Mutating an antibody Fv against a cation efflux protein

The target was the cation efflux protein cytoplasmic domain-containing protein from Atribacteria bacterium.

Target sequence: MGIVVSLVIFHTTYSILKVSVSTLIGEEPSEDFKAEIRKIVATTVSGDVKLHHLHSHKYGDNRELTFHIRLPADMRLEDAHRITEELEKKIKDKKNIETTIHIEPIVAKKK

Starting Fv, with heavy (HC) and light (LC) chains each numbered sequentially: VH: EVKLHQSGAELVNPGASVKISCKAPGYTSTFYYVEWVKQRPGHGLEWIGEIIVTLPRTNYNEKFKDKATFTADTSSNTAYMQLSSLTSDDSAVYYCAKAGFLYWGQGTTVTVSS VL: DIELTQSPSSMYASLGERVTITCKASQDIDDWLNWFQQKPGKSPKTLIYHTSLLNDGVPSRFSGSGSGQDYSLIISSLEFEDMGIYYCLQHESDDPTFGGGTKLELK

Here is the predicted structure of the unmutated complex.
Amino acid sequence: MGIVVSLVIFHTTYSILKVSVSTLIGEEPSEDFKAEIRKIVATTVSGDVKLHHLHSHKYGDNRELTFHIRLPADMRLEDAHRITEELEKKIKDKKNIETTIHIEPIVAKKK
Amino acid sequence: EVKLHQSGAELVNPGASVKISCKAPGYTSTFYYVEWVKQRPGHGLEWIGEIIVTLPRTNYNEKFKDKATFTADTSSNTAYMQLSSLTSDDSAVYYCAKAGFLYWGQGTTVTVSS
Amino acid sequence: DIELTQSPSSMYASLGERVTITCKASQDIDDWLNWFQQKPGKSPKTLIYHTSLLNDGVPSRFSGSGSGQDYSLIISSLEFEDMGIYYCLQHESDDPTFGGGTKLELK
Repeated sequence: MGIVVSLVIFHTTYSILKVSVSTLIGEEPSEDFKAEIRKIVATTVSGDVKLHHLHSHKYGDNRELTFHIRLPADMRLEDAHRITEELEKKIKDKKNIETTIHIEPIVAKKK
Repeated sequence: EVKLHQSGAELVNPGASVKISCKAPGYTSTFYYVEWVKQRPGHGLEWIGEIIVTLPRTNYNEKFKDKATFTADTSSNTAYMQLSSLTSDDSAVYYCAKAGFLYWGQGTTVTVSS
Repeated sequence: DIELTQSPSSMYASLGERVTITCKASQDIDDWLNWFQQKPGKSPKTLIYHTSLLNDGVPSRFSGSGSGQDYSLIISSLEFEDMGIYYCLQHESDDPTFGGGTKLELK
């Protein structure tokens, strides 16, 4: 009896840990899901923002999305913020997922 | 559906200048890119440059830096390209494009007479 | 500048045939490649953006694939309306560049 109970506890502990680690490190989204998000972003914004580093995270029953976009370094913070709000809202409306967007500056070095 | 409307065809003399317009509907107070492209028979498509209207910021292909000048009017959602010191090599169809070349204007034919 | 080499420069194909057009970049462009169709007297029409994303209203017989320096446009079953010139574009760099074009003609 003690050995059987110990094996059950070990299996349960391993299963919980496996799920918890997967949740903490984030899951790589499917290629179909990435394509859908890229399409939403491409049709929502008027600029070439080069979406990359797309990841999803699950916290309990909630799912969050993170990705990077490139915006001009000399863009006003107000304009950059408005772009991210517009994208987050559109993704929430279409996919019901909360999104966090990281902005990377494009520094003009050409000319 | 996003449509870009360009100004009509131009017939101009050598050495003159021409100004082409590109109107982009539905723009809010977010940022706004316009790309300019040249197409000449036998030369394919060439990127001339871009303007980010809300900054503004221009970025020219070095080949066209002394040929093209970009401006914009945010109140009318219209971008402009001026071509100066026209020669027969400037006879082409000129396009505007938007959203990373996802949407294109109908083209403006410029003909430089001899 | 990043050079794009399209192959072939022109081709003949029959209705219903599978057509493949290639675009090779001189360096890695990280999937920032678009495909356009241009019919005589018309502006370019975007078929594919970001290597494989089908633009709205484009028939599903069109598809795109590739990575790094090597990209392809595929028409699974050629139709009469698909005649025209096809261009690739990279916009990874601050200076976007176009391929030389591929003219597709009915055999």

All structures and outcomes here were computed, and none was tested experimentally.

1. HC R57Y came with LC L53I. HC Arg57 had a salt bridge to target Asp74, and LC Leu53 lay against target Ala35 and Arg38. The pair was predicted to leave binding about unchanged, so the starting Fv remained the current lead. LC Ile53 kept the leucine's contacts, while HC Tyr57 rested on target Pro72, perhaps offsetting the lost salt bridge.

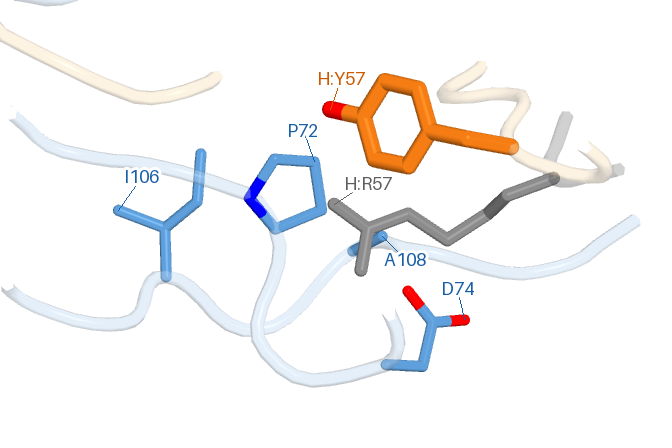
HC R57Y near target Pro72 and Asp74, with the old side chain gray, the new one orange and target residues blue. Only one of the repeated predictions is pictured each time, with dashes for its possible hydrogen bonds; only those that persist from model to model count as bonds in the text.

2. LC H91N replaced a histidine that hydrogen-bonded to target Asp48 and, through its backbone, to target Lys50. The predicted effect on binding was unfavorable. No reliable pose emerged, so it is only a guess that asparagine could not reproduce the ring's fit against the aspartate.

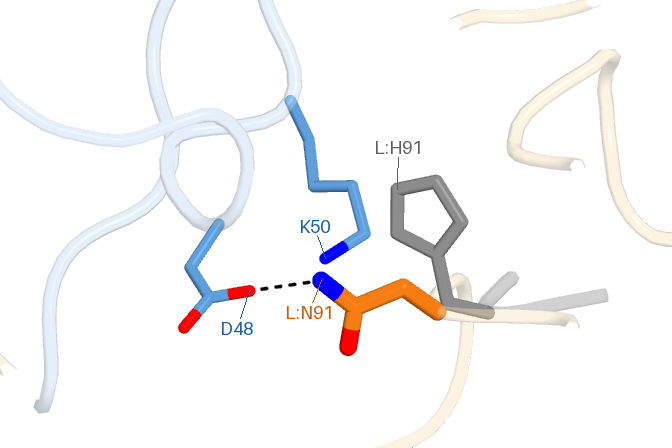
LC H91N with target Asp48 and Lys50.

3. HC F31Y was paired with HC A99N. HC Phe31 had touched target Gly47, Leu71, Met75 and Ile83, and both old residues made backbone hydrogen bonds to target Ser46. The model expected improved binding, and this became the current lead. HC Tyr31 sat on target Val45, Met75 and Ile83, while HC Asn99 added hydrogen bonds to the backbone of target Ala42 and Val45. An amide satisfying exposed backbone plausibly helped, though neither mutation was tested alone.

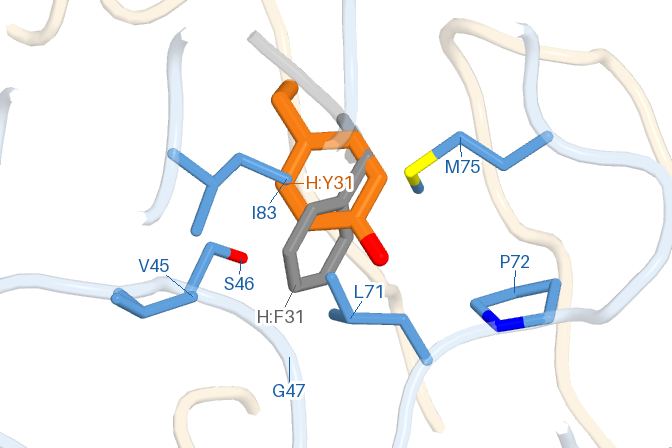
HC F31Y among target Val45, Leu71, Met75 and Ile83.

4. HC Y103N and LC L53Y changed a tyrosine that grazed target Thr43 and the leucine on target Ala35 and Arg38. The target was predicted to be held more weakly. HC Asn103 made no lasting contact, and LC Tyr53 hydrogen-bonded to target Lys34 but left Ala35. HC Asn99 also lost its bonds to target Ala42 and Val45, which may have outweighed the gains.

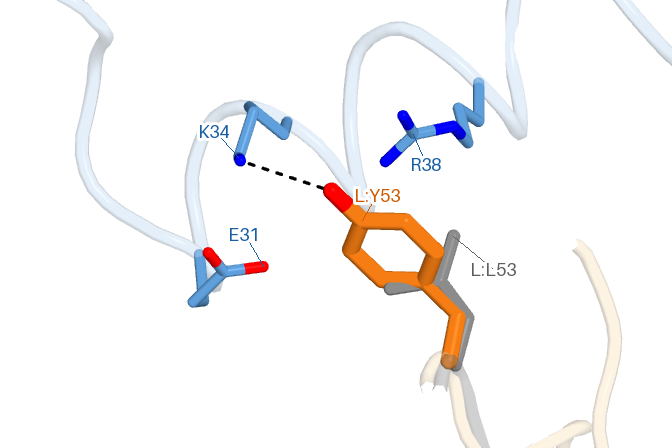
LC L53Y near target Glu31, Lys34 and Arg38, with the old binder overlaid on the new pose.

5. HC G100A added a methyl group in CDR-H3, where glycine had only brushed target Ser46 and Asp48. It was predicted to make a better binder and joined the current lead. HC Ala100 packed against target Asp48, probably filling a small gap and perhaps stiffening the loop.

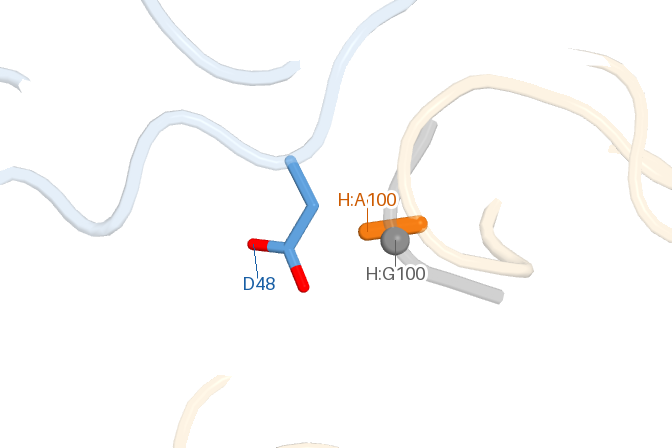
HC G100A beside target Asp48.

6. HC Y32N and LC W32F shrank two aromatics, the first lying on target Ser46 and the second on target Lys50 and Leu51. The computed effect was roughly neutral, and neither was kept. HC Asn32 scarcely reached the serine, and LC Phe32 retained only the lysine. New hydrogen bonds from HC Ser29 and Thr30 to target Thr44 and Glu86, respectively, may have compensated.

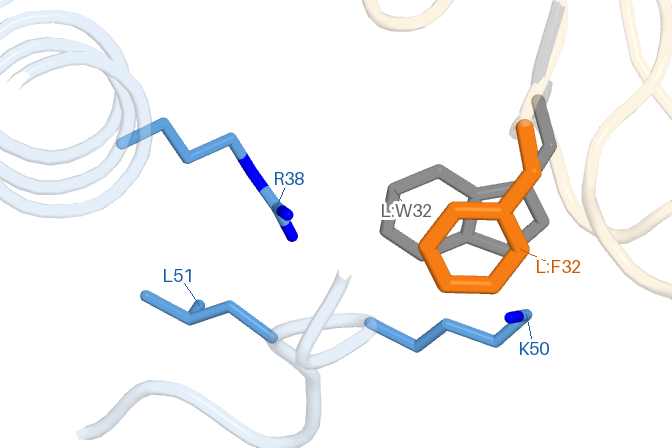
LC W32F with target Arg38, Lys50 and Leu51.

7. HC Y31Q removed the ring covering target Val45, Gly47, Leu71, Pro72, Met75 and Ile83. The model expected essentially unaltered binding, so tyrosine stayed. HC Gln31 touched only target Ile83. The contacts did not explain why losing so much packing cost so little.

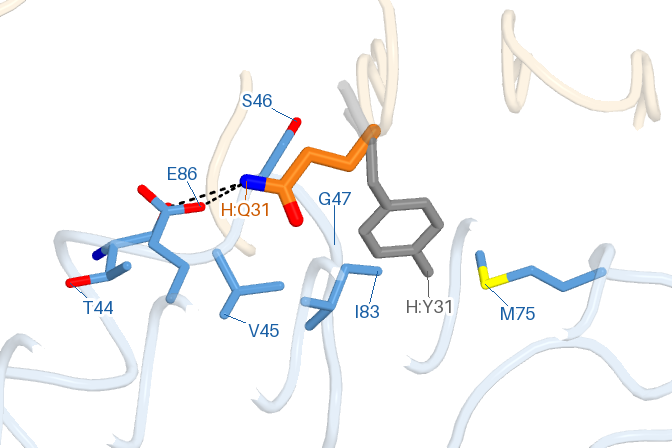
HC Y31Q near target Val45, Met75 and Ile83.

8. HC A100S and LC W32D replaced the alanine on target Asp48 and the tryptophan on target Lys50 and Leu51. The predicted hold on the target weakened. HC Ser100 made only glancing contacts, and LC Asp32 formed a salt bridge with target Lys50 but sat near target Asp48. Charge repulsion and lost packing could both have contributed.

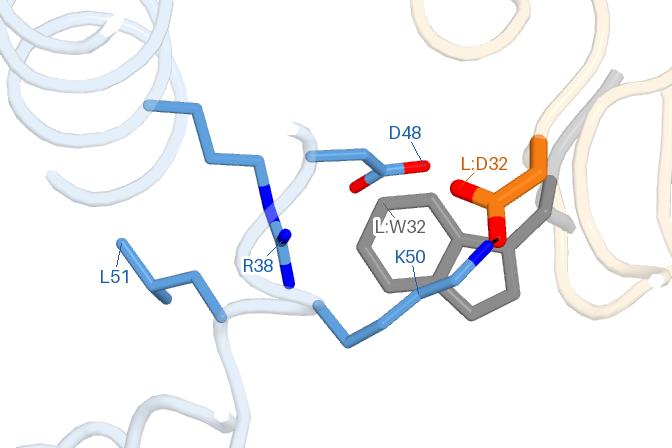
LC W32D with target Asp48, Lys50 and Leu51.

9. HC Y31H and HC R57Q altered the tyrosine on the target's hydrophobic patch and the arginine paired with target Asp74. The result was predicted to bind about as well as the current lead, which stood. HC His31 kept target Met75 and Ile83, and HC Gln57 touched target Ala108. Added packing elsewhere, including HC Ile52 on target Pro72, possibly balanced the losses.

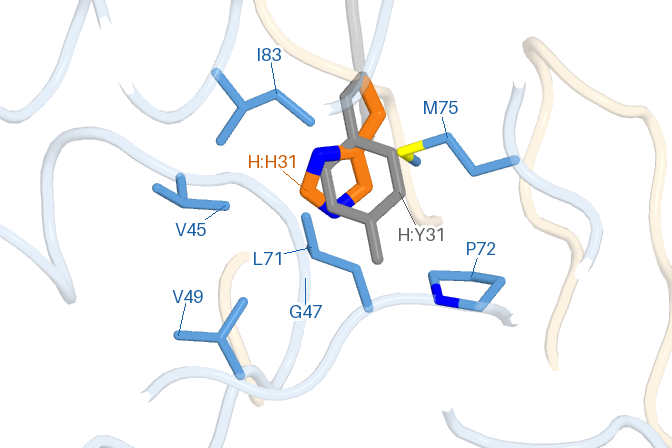
HC Y31H among target Val45, Leu71, Met75 and Ile83.

10. HC N99K came with LC L53A. HC Asn99 had hydrogen-bonded to the backbone of target Ala42 and Ser46, and LC Leu53 had covered target Ala35 and Arg38. The predicted effect was strongly unfavorable. HC Lys99 kept the bond to target Ala42 but lost the one to Ser46, and LC Ala53 made no stable contact. HC Leu55 also left target Pro72 and Asp74, suggesting a wider loosening that either mutation could have caused.

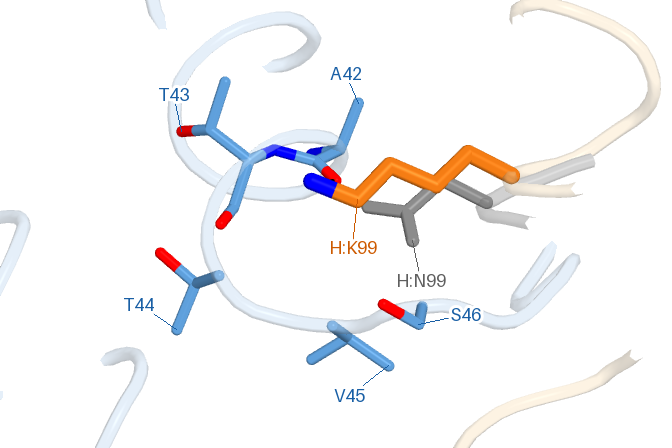
HC N99K beside target Ala42, Val45 and Ser46.

11. HC L102Y enlarged a CDR-H3 leucine resting on target Ala42. The model expected diminished binding. HC Tyr102 touched target Thr43 instead, and HC Tyr32 came off target Ser46, so the ring may have been too bulky for this spot.

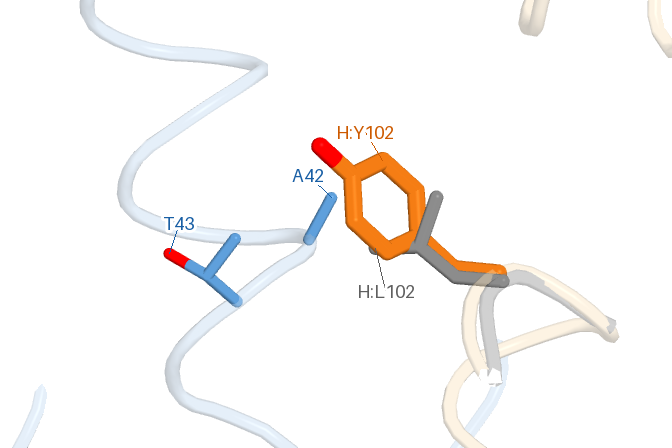
HC L102Y with target Ala42 and Thr43.

12. HC Y27F removed the hydroxyl from a tyrosine that hydrogen-bonded to the backbone of target Thr44. The target was predicted to be held about equally tightly, and the mutation was not kept. HC Phe27 had no persistent target contact, implying that the bond was worth little.

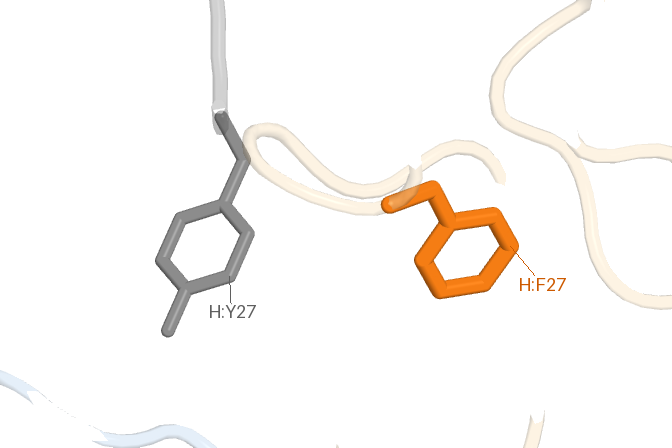
HC Y27F, with the old binder overlaid on the new pose and no target residue close enough to draw.

13. LC H91D and LC E92Y changed neighbors whose backbones both bonded to target Lys50, with the histidine also bonding to target Asp48. They were predicted to make a far poorer binder. The pose was too uncertain to read, although placing a carboxylate beside target Asp48 was a likely liability.

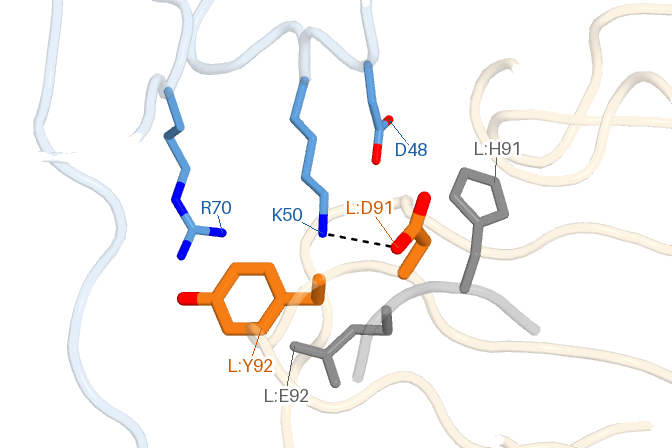
LC H91D and E92Y with target Asp48, Lys50 and Arg70.

14. HC R57Y and HC A100Y replaced the arginine bridging to target Asp74 and the alanine on target Asp48. The computed effect was strongly unfavorable. HC Tyr57 lay on target Pro72 and HC Tyr100 contacted target Ser46 and Asp48, but HC Tyr31 lost target Val45 and Gly47. Since HC R57Y was tolerated in design 1, crowding at HC position 100 seemed the likelier cause.

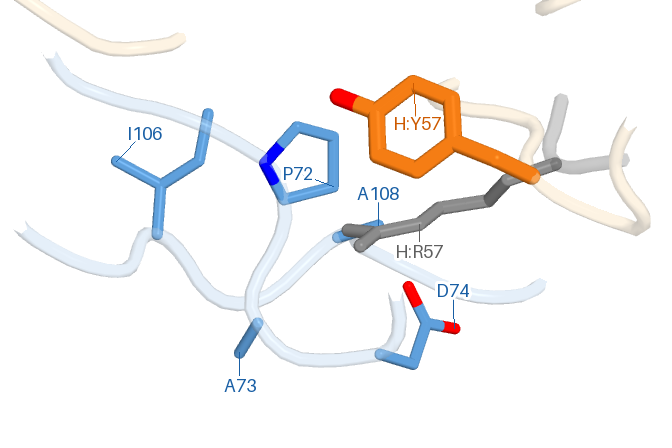
HC R57Y near target Pro72, Asp74 and Ile106.

15. HC T30W put a large ring in place of a threonine touching target Arg82. The model expected much the same binding, so threonine stayed. HC Trp30 only skimmed target Asp79 and Arg82, apparently finding nowhere to bury its extra surface.

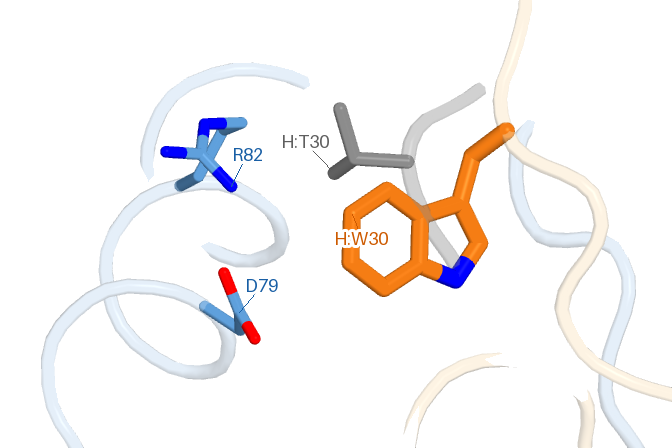
HC T30W with target Asp79 and Arg82.

16. LC H91P and LC E92D replaced the CDR-L3 pair that hydrogen-bonded to target Asp48 and Lys50. The predicted hold was far weaker. LC Pro91 made no consistent contact, while LC Asp92 gained a salt bridge to target Lys50 but lay near target Asp48. Lost hydrogen bonds, proline's backbone constraint and charge repulsion were all plausible causes.

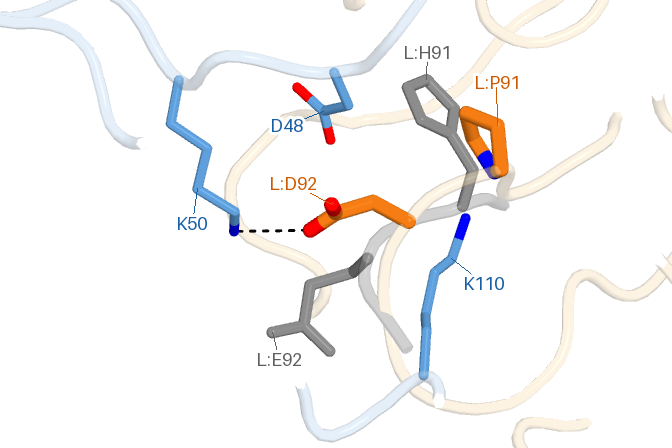
LC H91P and E92D near target Asp48 and Lys50, with the old binder overlaid on the new pose.

17. HC Y33Q came with LC D56L. HC Tyr33 had touched target Gly47 and bonded through its backbone to target Ser46, and LC Asp56 had a salt bridge to target Lys39. The pair was predicted to make a better binder and became the current lead. HC Gln33 kept both partners and added a hydrogen bond to the backbone of target Asp48, while HC Arg57 gained target Pro72 and Ile106. LC Leu56 had no lasting contact, so the glutamine offered the readier explanation, though it was never isolated.

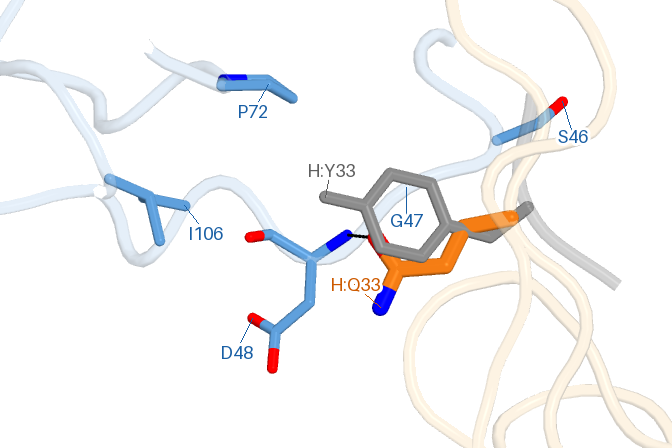
HC Y33Q beside target Ser46, Gly47 and Asp48.

18. HC L102F replaced a leucine that now only grazed target Ala42 and Thr43. The model expected greatly diminished binding. HC Phe102 found no stable contact, the pose shifted, and the bonds around target Ser46 rearranged. As with tyrosine here, a ring may have disturbed how CDR-H3 sat.

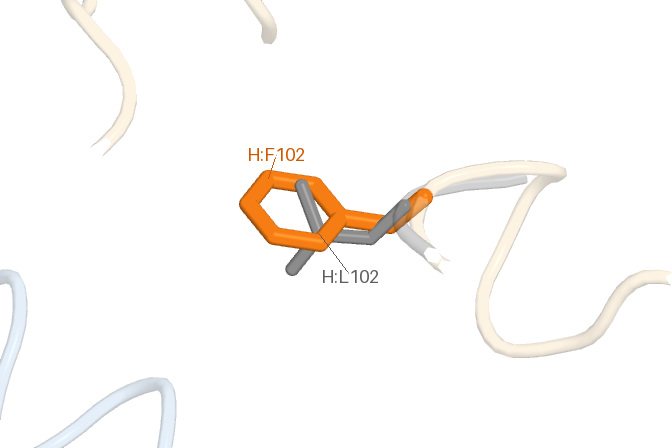
HC L102F, with the old binder overlaid on the new pose and no target residue within drawing range.

Design 17 was the best overall, carrying HC F31Y, Y33Q, A99N and G100A plus LC D56L. It was predicted to bind far better than the starting Fv, with a confidently modelled interface.

Final sequence: VH: EVKLHQSGAELVNPGASVKISCKAPGYTSTYYQVEWVKQRPGHGLEWIGEIIVTLPRTNYNEKFKDKATFTADTSSNTAYMQLSSLTSDDSAVYYCAKNAFLYWGQGTTVTVSS VL: DIELTQSPSSMYASLGERVTITCKASQDIDDWLNWFQQKPGKSPKTLIYHTSLLNLGVPSRFSGSGSGQDYSLIISSLEFEDMGIYYCLQHESDDPTFGGGTKLELK

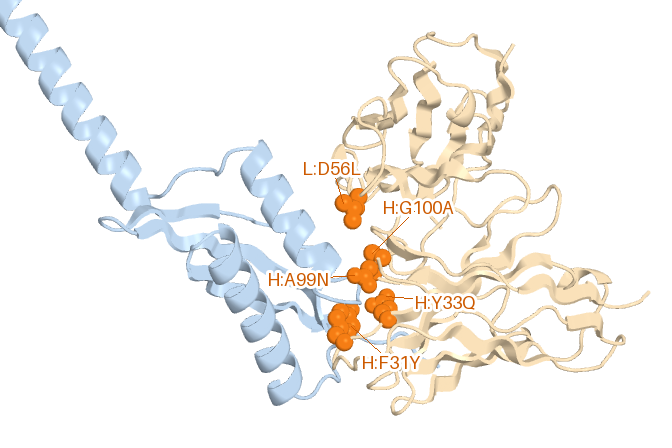
The final complex, with the target pale blue, the binder pale orange and side chains that differ from the start as orange spheres.

The predictions favored a binder that fitted closely along the target's Val45 to Lys50 loop. That meant amides at HC 33 and 99 to hydrogen-bond with target backbone, a small alanine at HC 100 against target Asp48, and histidine at LC 91 to bond with that same aspartate. Around this core, HC Tyr31 covered the hydrophobic patch at target Met75 and Ile83, HC Arg57 paired with target Asp74, an aromatic at LC 32 lay on target Lys50, and leucine or isoleucine at LC 53 met the target helix at Ala35 and Arg38. HC 31 and 57 tolerated more change than their contacts suggested.

The predictions argued against aromatic rings at HC 102 and against replacing LC His91. On the weaker evidence of paired mutations, they also disfavored bulk at HC 100, lysine at HC 99 and new aspartates near target Asp48, even when these gained a salt bridge to target Lys50.